Student: How does a nanobody grip a surface where greasy side chains lie among acidic ones? Covering the first sheds water favorably, but burying the second without partners is costly. The target is a DUF1508 domain-containing protein from Roseobacteraceae, possibly just one domain of it.

Target sequence: MDGAAKVVDSSLSQAVYVDGFVFDVFIYRLDGDATWTLEVVDEVGGAHIWTTDFASDLDALAAAQTAIRKVGPVAFMSDDGEPTAS

Starting nanobody: EVQLVESGGGVVQPGGSLRLSCAASGFAIVISGMEWVRQAPGKGPEWVSSIIGYRGTILYADSVKGRFTISRDNSKNTLYLQMNSLRPEDTALYYCARGKKTGIRYTPGAFDYSSQGTLVTVSS

Predicted structure:
């Protein structure tokens, strides 16, 4: 029974700015889990959730920053690397 | 062990309403993409609606927008589909499913686990 699906937010959850664009970074885990989930909401409301979990919230934050900077913020908001297959 | 158990199907007249429920166990729906999928007789699966991640971003197929409402109760780990203004073409076996993570966004209609399905029949 998992009716106690309590979410723990990391204190590292924050807005991240890249080239004048804002991305809301949410780093969270289920209570009792050892790993963190990374979710980024871009400034037009697009949700991006990583397929991998992170051992630390610091690694999750770094991954978000790296992904946005590597692709560039405009491309990140329009392309998230997911397959277009149905 | 991941398990999805749906309920709430039945026979209803056109214009009627039904509410489907899907109880999940073995994983937390709040950090997952959850979706409803339907399959009409003689057709392939058709994605209906999704609710995604902690923020709860919601998507609908064009065929159901304005008539169907997806929701969830994270404390009960349960997914819902409120179906209003039902039409004969909504007749199908309805499944709930856990969306497959592909890259950094969920793709509607891609899933790795599904329930057995509950039959919804809309007929006069």
């Amino acid at each position: 029974m998992d009716g106690a699906a309590k979410v723990v937010d990391s204190s590292l959850s924050q807005a991240v700015y890249v080239d004048g664009f804002v991305f809301d970074v949410f780093i969270y885990r289920l209570d009792g889990d050892a790993t963190w989930t990374l979710e980024v909401v871009d400034e037009v409301g697009g949700a991006h959730i990583w397929t991998t979990d992170f051992a630390s919230d610091l690694d999750a934050l770094a991954a978000a920053q790296t992904a946005i900077r590597k692709v560039g913020p405009v491309a990140f908001m329009s392309d998230d690397g997911e397959p277009t297959a149905s | 062990e991941v398990q999805l158990v749906e309920s709430g199907g039945g026979v209803v007249q056109p214009g009627g309403s039904l509410r489907l429920s899907c109880a999940a166990s073995g994983f937390a729906i709040v950090i997952s993409g959850m979706e409803w999928v339907r399959q009409a007789p003689g057709k392939g699966p058709e994605w209906v609606s999704s609710i995604i991640g902690y923020r709860g971003t919601i998507l609908y197929a064009d065929s159901v927008k304005g008539r169907f409402t997806i929701s969830r109760d994270n404390s009960k780990n349960t997914l819902y589909l409120q179906m209003n203004s039902l039409r004969p073409e909504d007749t199908a076996l309805y499944y709930c499913a856990r969306g497959k993570k592909t890259g950094i966004r969920y793709t509607p209609g891609a899933f790795d686990y599904s329930s057995q399905g509950t039959l919804v029949t809309v007929s006069s």

Tutor: It needs to match both shape and hydrogen bonding. Every structure and outcome here is a computational prediction, with no assay behind it. Numbering runs sequentially along each chain, without an antibody scheme, and residues are the binder's unless I assign them to the target. The starting nanobody, our first working design, has no reliable pose.

Student: Does I31W+R55Y reduce the binder's affinity for the target?

Tutor: Yes, predicted affinity decreases. Neither this candidate nor the start can be placed with confidence, so no contacts explain the loss.

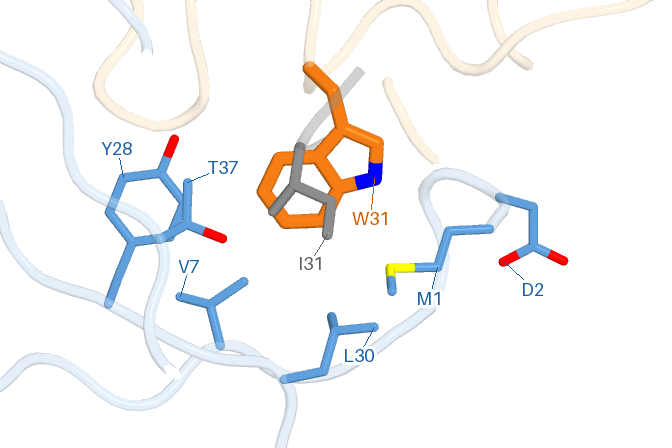
I31W near target V7, Y28 and L30, with the old side chain gray, the new one orange and target residues blue. Here and below, any dashes link polar atoms that lie close in one sampled model; a bond that most other predictions lack is treated as absent in the text.

Student: I'm thinking about V30T+R55S+Y106F. Worth it?

Tutor: Not for binding; no real change is expected. A pose does emerge, with S55 against target F26 and hydrogen bonding to target E39, while T30 and F106 graze target V7 and A47, respectively. The start remains the working design.

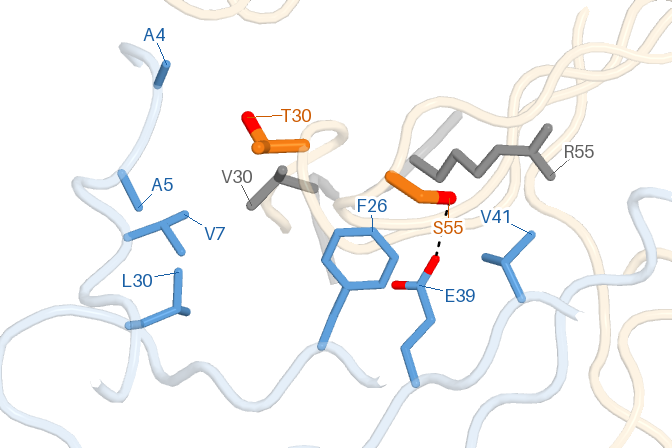
R55S and V30T with target V7, F26, E39 and V41.

Student: Is the G53E+I104L variant going to bind worse?

Tutor: Yes, worse, by prediction. Its placement is uncertain, which leaves the cause open.

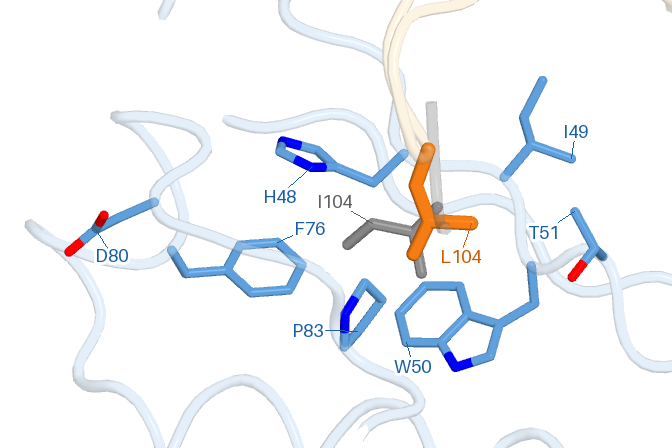
I104L near target I49, W50 and T51.

Student: Does R55Q+R105Y reduce affinity?

Tutor: No, predicted affinity rises greatly, and this becomes the working design. In the now defined pose, Q55 rests on target F26, E39 and V41, its backbone hydrogen bonding to that glutamate. Y105 lies against target H48, I49 and W50. Neutral side chains may suit these largely nonpolar patches better than arginines, but the credit belongs to the pair.

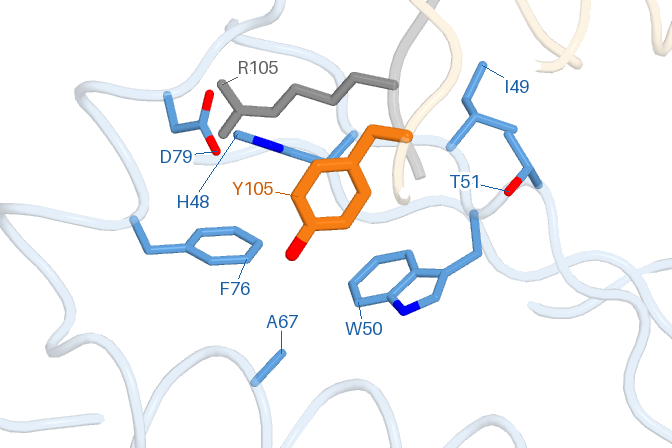
R105Y near target H48, I49 and W50, with the old binder laid onto the new pose.

Student: Is Q55R+T107S worth making?

Tutor: Probably not; binding is predicted to fall. Arginine keeps glutamine's neighbors but loses the backbone bond to target E39, while S107 gains only glancing contact with target G81 and E82. A nearby acid evidently does not guarantee that a positive charge helps.

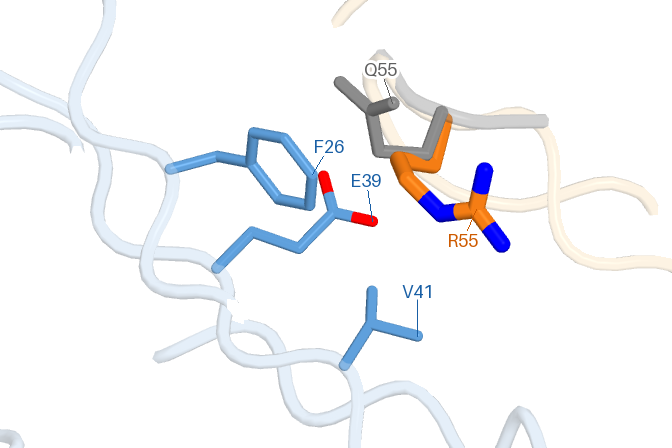
Q55R with target F26, E39 and V41.

Student: Will Q55D+Y106F bind worse?

Tutor: Yes, far worse in the prediction, with no dependable pose. Aspartate would put a negative charge beside target E39, so repulsion is plausible. However, Y106, which lies against target I49, changes too.

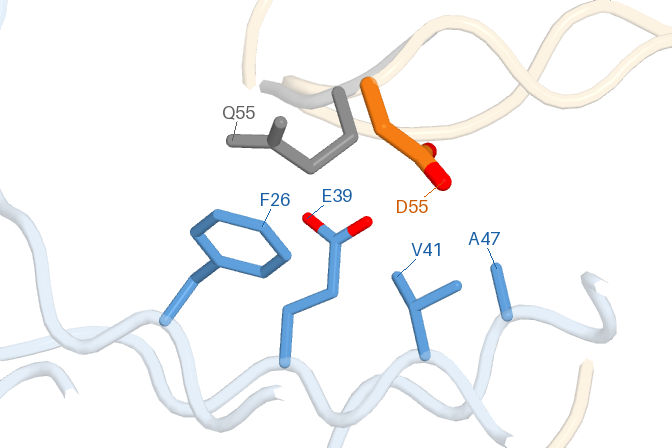
Q55D near target F26, E39, V41 and A47.

Student: Does G53I+Y105V lower affinity?

Tutor: Yes, computed affinity drops sharply, and the pose becomes uncertain. G53 sits just within reach of target Y28, E39 and I49, where isoleucine may not fit. Valine probably cannot cover the surface that the Y105 ring does.

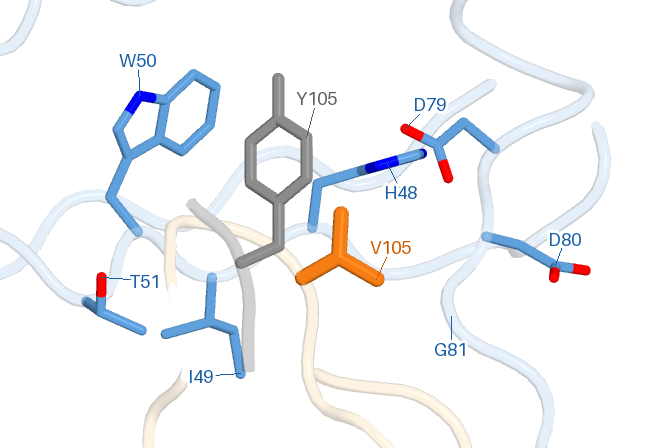
Y105V near target H48, I49 and W50, with the variant laid onto the earlier design's pose.

Student: What about K101V+T102I? Worth it?

Tutor: Probably not; a large loss is predicted. K101 lies against target T51 and forms a salt bridge with target D53, whereas valine only brushes target I49. I102 loses threonine's faint contact. The pose shifts, and the backbone bonds from G103 and I104 to target T51 disappear, suggesting that the original pair helps position this loop.

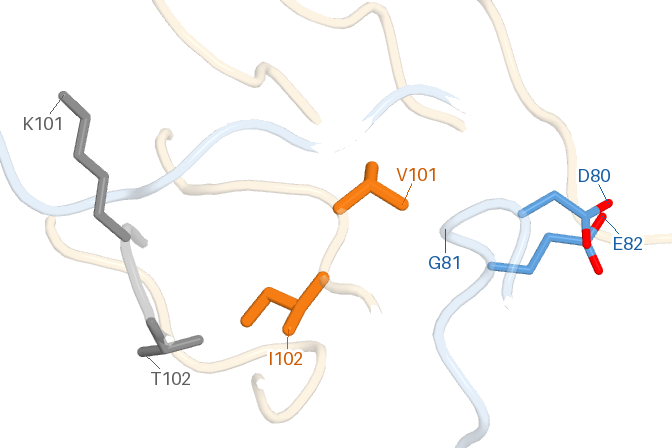
K101V and T102I near target D80, G81 and E82, with the old binder laid onto the new pose.

Student: Is I104L+G109Y going to bind worse?

Tutor: Yes, it is predicted to. Leucine keeps the backbone bonds to target T51 and adds contact with target W50, while position 109 stays unengaged. Elsewhere, Q55 loses its bond to target E39, which may outweigh the added packing.

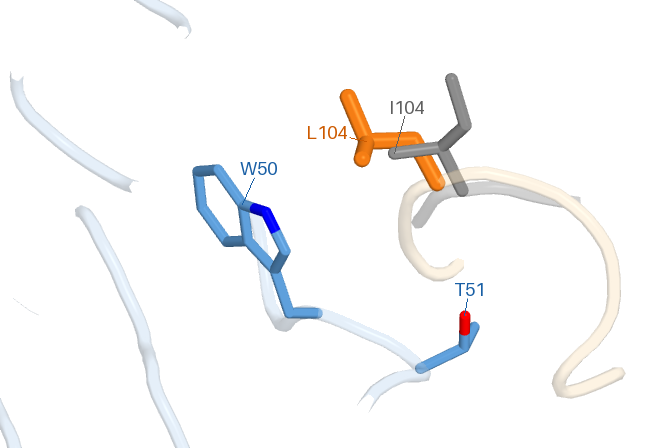
I104L with target W50 and T51.

Student: Does Q55R+Y105G reduce affinity?

Tutor: Yes, modelled affinity falls steeply. Glycine only skims target A47 and I49, and R55 loses hold of target E39. The binder shifts, bringing I104 onto target W50 and F76 but breaking the backbone bonds to target T51. The tyrosine ring may help keep the loop aligned.

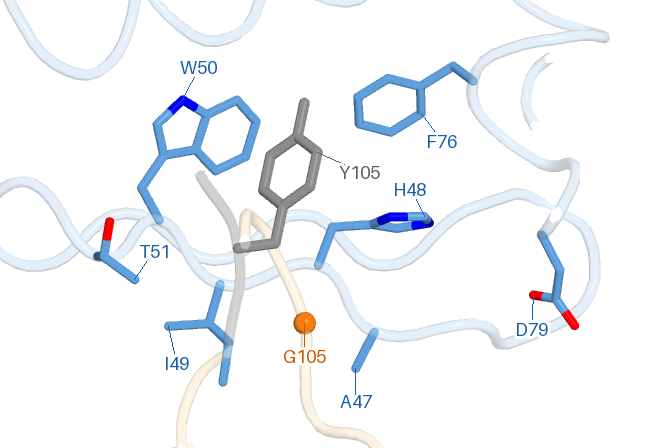
Y105G with target A47, H48, I49 and W50.

Student: Would T57V+Y106N+G109P be worthwhile?

Tutor: Probably not; weaker binding is expected. V57 meets target A47 as threonine does, and P109 makes no lasting contact. N106, though, loses both packing and backbone pairing with target I49. In the shifted pose Y105 reaches target F76, but the Q55 and G103 backbone bonds go. Either asparagine's polarity or proline's rigidity could be disturbing the loop.

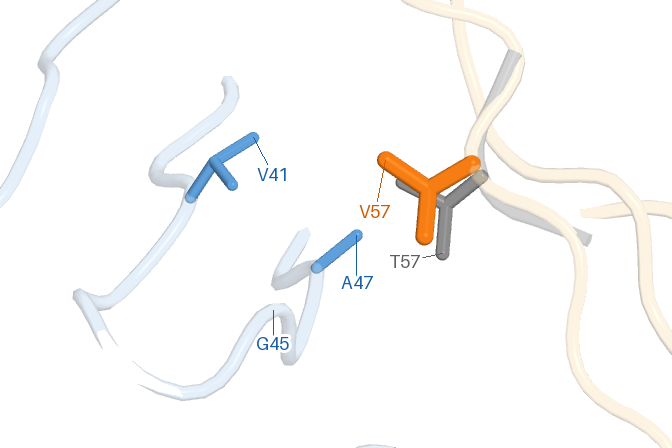
T57V near target V41, G45 and A47.

Student: Will Y54L+T102N bind the target worse?

Tutor: Yes, worse, as modelled. Like tyrosine, L54 contacts target V7 and Y28 and bonds through its backbone to target Y28 and E39. Position 102 still grazes target T51, so the contacts do not explain the decline.

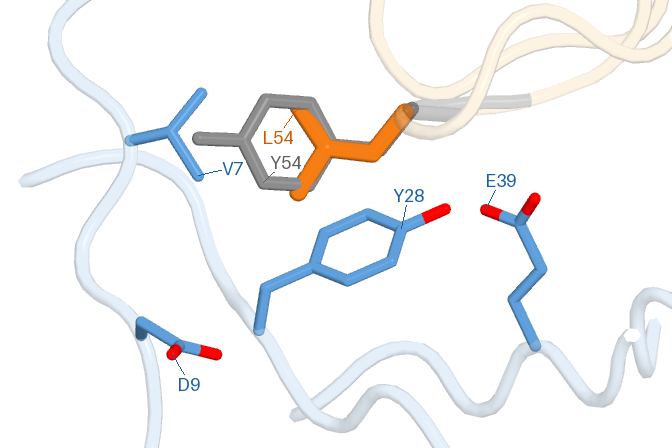
Y54L with target V7, D9, Y28 and E39.

Student: Does A28W+I31Y cost affinity?

Tutor: Yes, predicted affinity is far lower. Both positions keep their neighbors, W28 adds target A4, and Y31 adds target T37 plus hydrogen bonds to target D33 and the target L30 backbone. But V30 moves from target V7 to L30, and G103 loses its bond to target T51. The bulky rings may gain local contacts at the expense of overall fit.

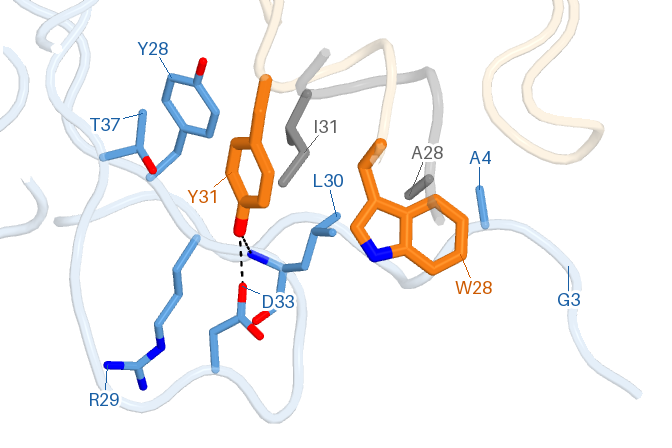
I31Y and A28W with target A4, Y28, L30, D33 and T37.

Student: I'm considering Y54F+Y106M. Worth it?

Tutor: Probably not; binding is predicted to fall a long way. Both positions retain their packing and backbone bonds, and I104 and Y105 even gain contacts. Two hydroxyl groups are removed, but nothing in the contacts accounts for such a loss.

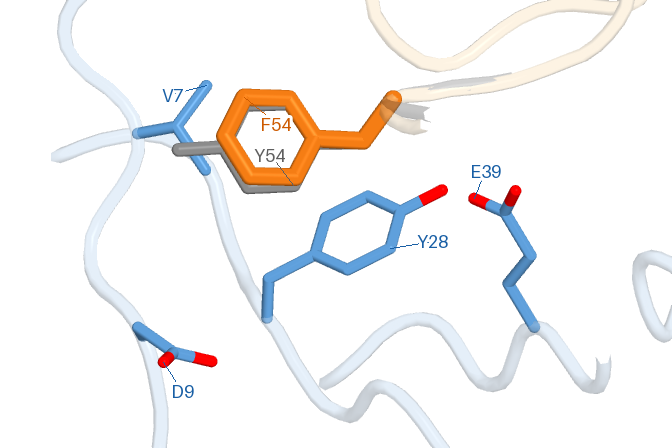
Y54F with target V7, D9, Y28 and E39.

Student: Is I52L+I104T+Y106I going to bind worse?

Tutor: No, better by prediction, and it becomes the working design. T104 and I106 preserve the backbone pairing with target T51 and I49, respectively. L52 only brushes target E39 and I49, whereas I52 rests on target A47 and I49. Threonine and isoleucine branch near the backbone and favor extended strands, which might suit the pairing, though no mutation is isolated.

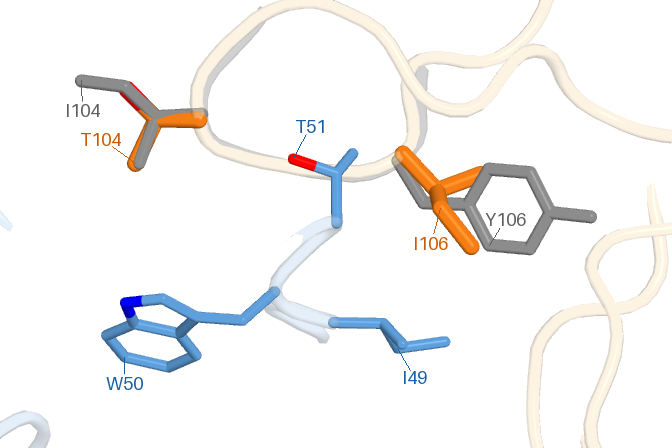
I104T and Y106I with target I49, W50 and T51.

Student: Does K100E+F111Y reduce affinity?

Tutor: No, predicted affinity increases, so both join the working design. Position 100 just grazes target T51 before and after, and position 111 has no persistent target contact. Any effect may be indirect, perhaps through loop shape; the contacts leave it unexplained.

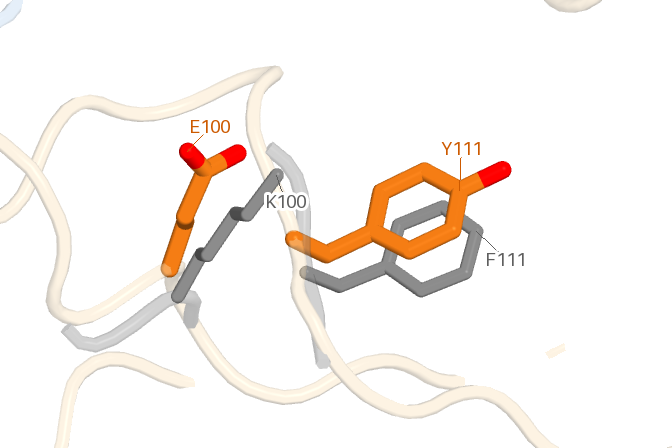
K100E and F111Y, with no target residue close enough to be drawn.

Student: Is G53K+G103H worth a try?

Tutor: Probably not; predicted binding drops heavily, and no reliable pose remains. In the working design, G53 lies near target Y28, E39 and I49, and the G103 backbone bonds to target T51. Either spot may need glycine's small size or its unusual backbone angles.

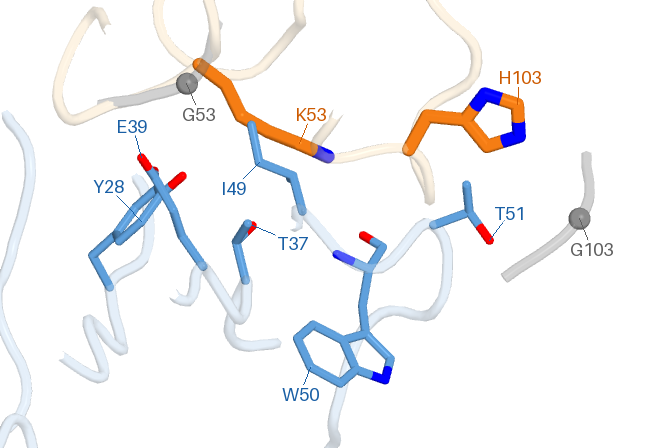
G53K and G103H near target Y28, E39, I49 and T51, with the variant laid onto the earlier design's pose.

Student: Will Y54G+G109A bind worse?

Tutor: Yes, much worse, as computed. G54 keeps the backbone bonds to target Y28 and E39 but loses the ring's packing against target V7 and Y28. That suggests the bonds alone are insufficient, although A109 also gives up a faint contact with target P83.

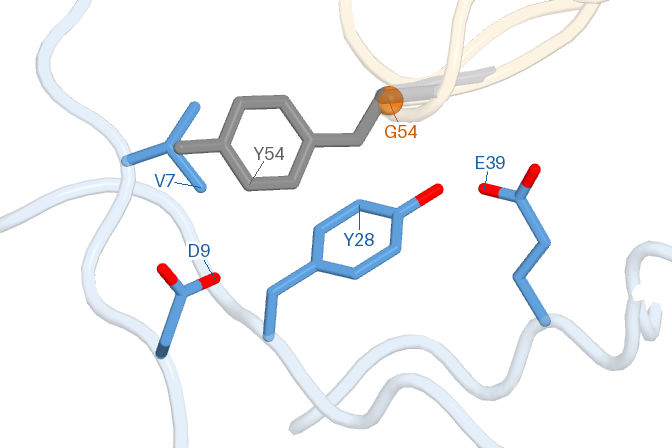
Y54G with target V7, D9, Y28 and E39.

Student: Does Q55M+Y105V reduce affinity?

Tutor: Yes, a large decrease is predicted. Methionine keeps glutamine's neighbors without the backbone bond to target E39. Valine trades the ring's broad contact for light touches on target I49, G81 and E82, while W47 and P108 leave target P83. Being hydrophobic seems insufficient for this pair of positions.

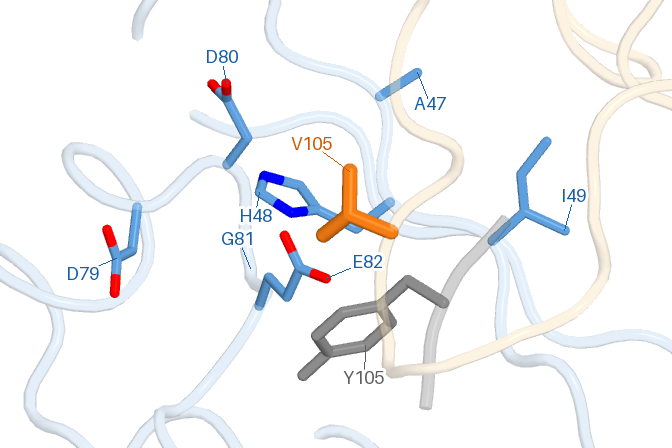
Y105V near target H48, I49, G81 and E82.

Student: Which design comes out best overall?

Tutor: The one carrying I52L+R55Q+K100E+I104T+R105Y+Y106I+F111Y. It is predicted to bind far better than the start, with a confidently modelled interface.

Final sequence: EVQLVESGGGVVQPGGSLRLSCAASGFAIVISGMEWVRQAPGKGPEWVSSILGYQGTILYADSVKGRFTISRDNSKNTLYLQMNSLRPEDTALYYCARGEKTGTYITPGAYDYSSQGTLVTVSS

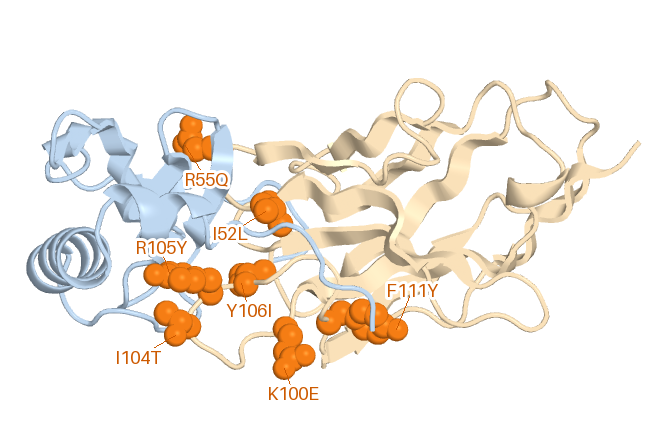
The whole final complex, with the target pale blue, the binder pale orange and side chains that differ from the start as orange spheres.

Student: So what does this target want from a binder?

Tutor: The predictions favor backbone hydrogen bonds flanked by well-fitted packing. In one patch, the backbones of G103 and T104 bond to target T51, and that of I106 pairs with target I49. Between them, aromatic Y105 covers target H48, I49 and W50, while K101 rests on target T51.

In the other patch, they favor tyrosine at 54, against target V7 and Y28, and neutral, polar glutamine at 55, against target F26 and V41. Both backbones give target E39 hydrogen-bond partners. Nearby, modest nonpolar side chains at 28, 30 and 31 cover target V7, Y28 and L30. E100 and Y111 are favored as a pair despite hardly meeting the target.

The predictions disfavor candidates that replace the glycines at 53 or 103, put a charge at 55, remove the rings at 54 or 105, or crowd 28 and 31 with aromatics. Since every candidate combines mutations, these preferences are inferences. Above all, they argue against adding contacts at the expense of the backbone bonds to target E39 and T51.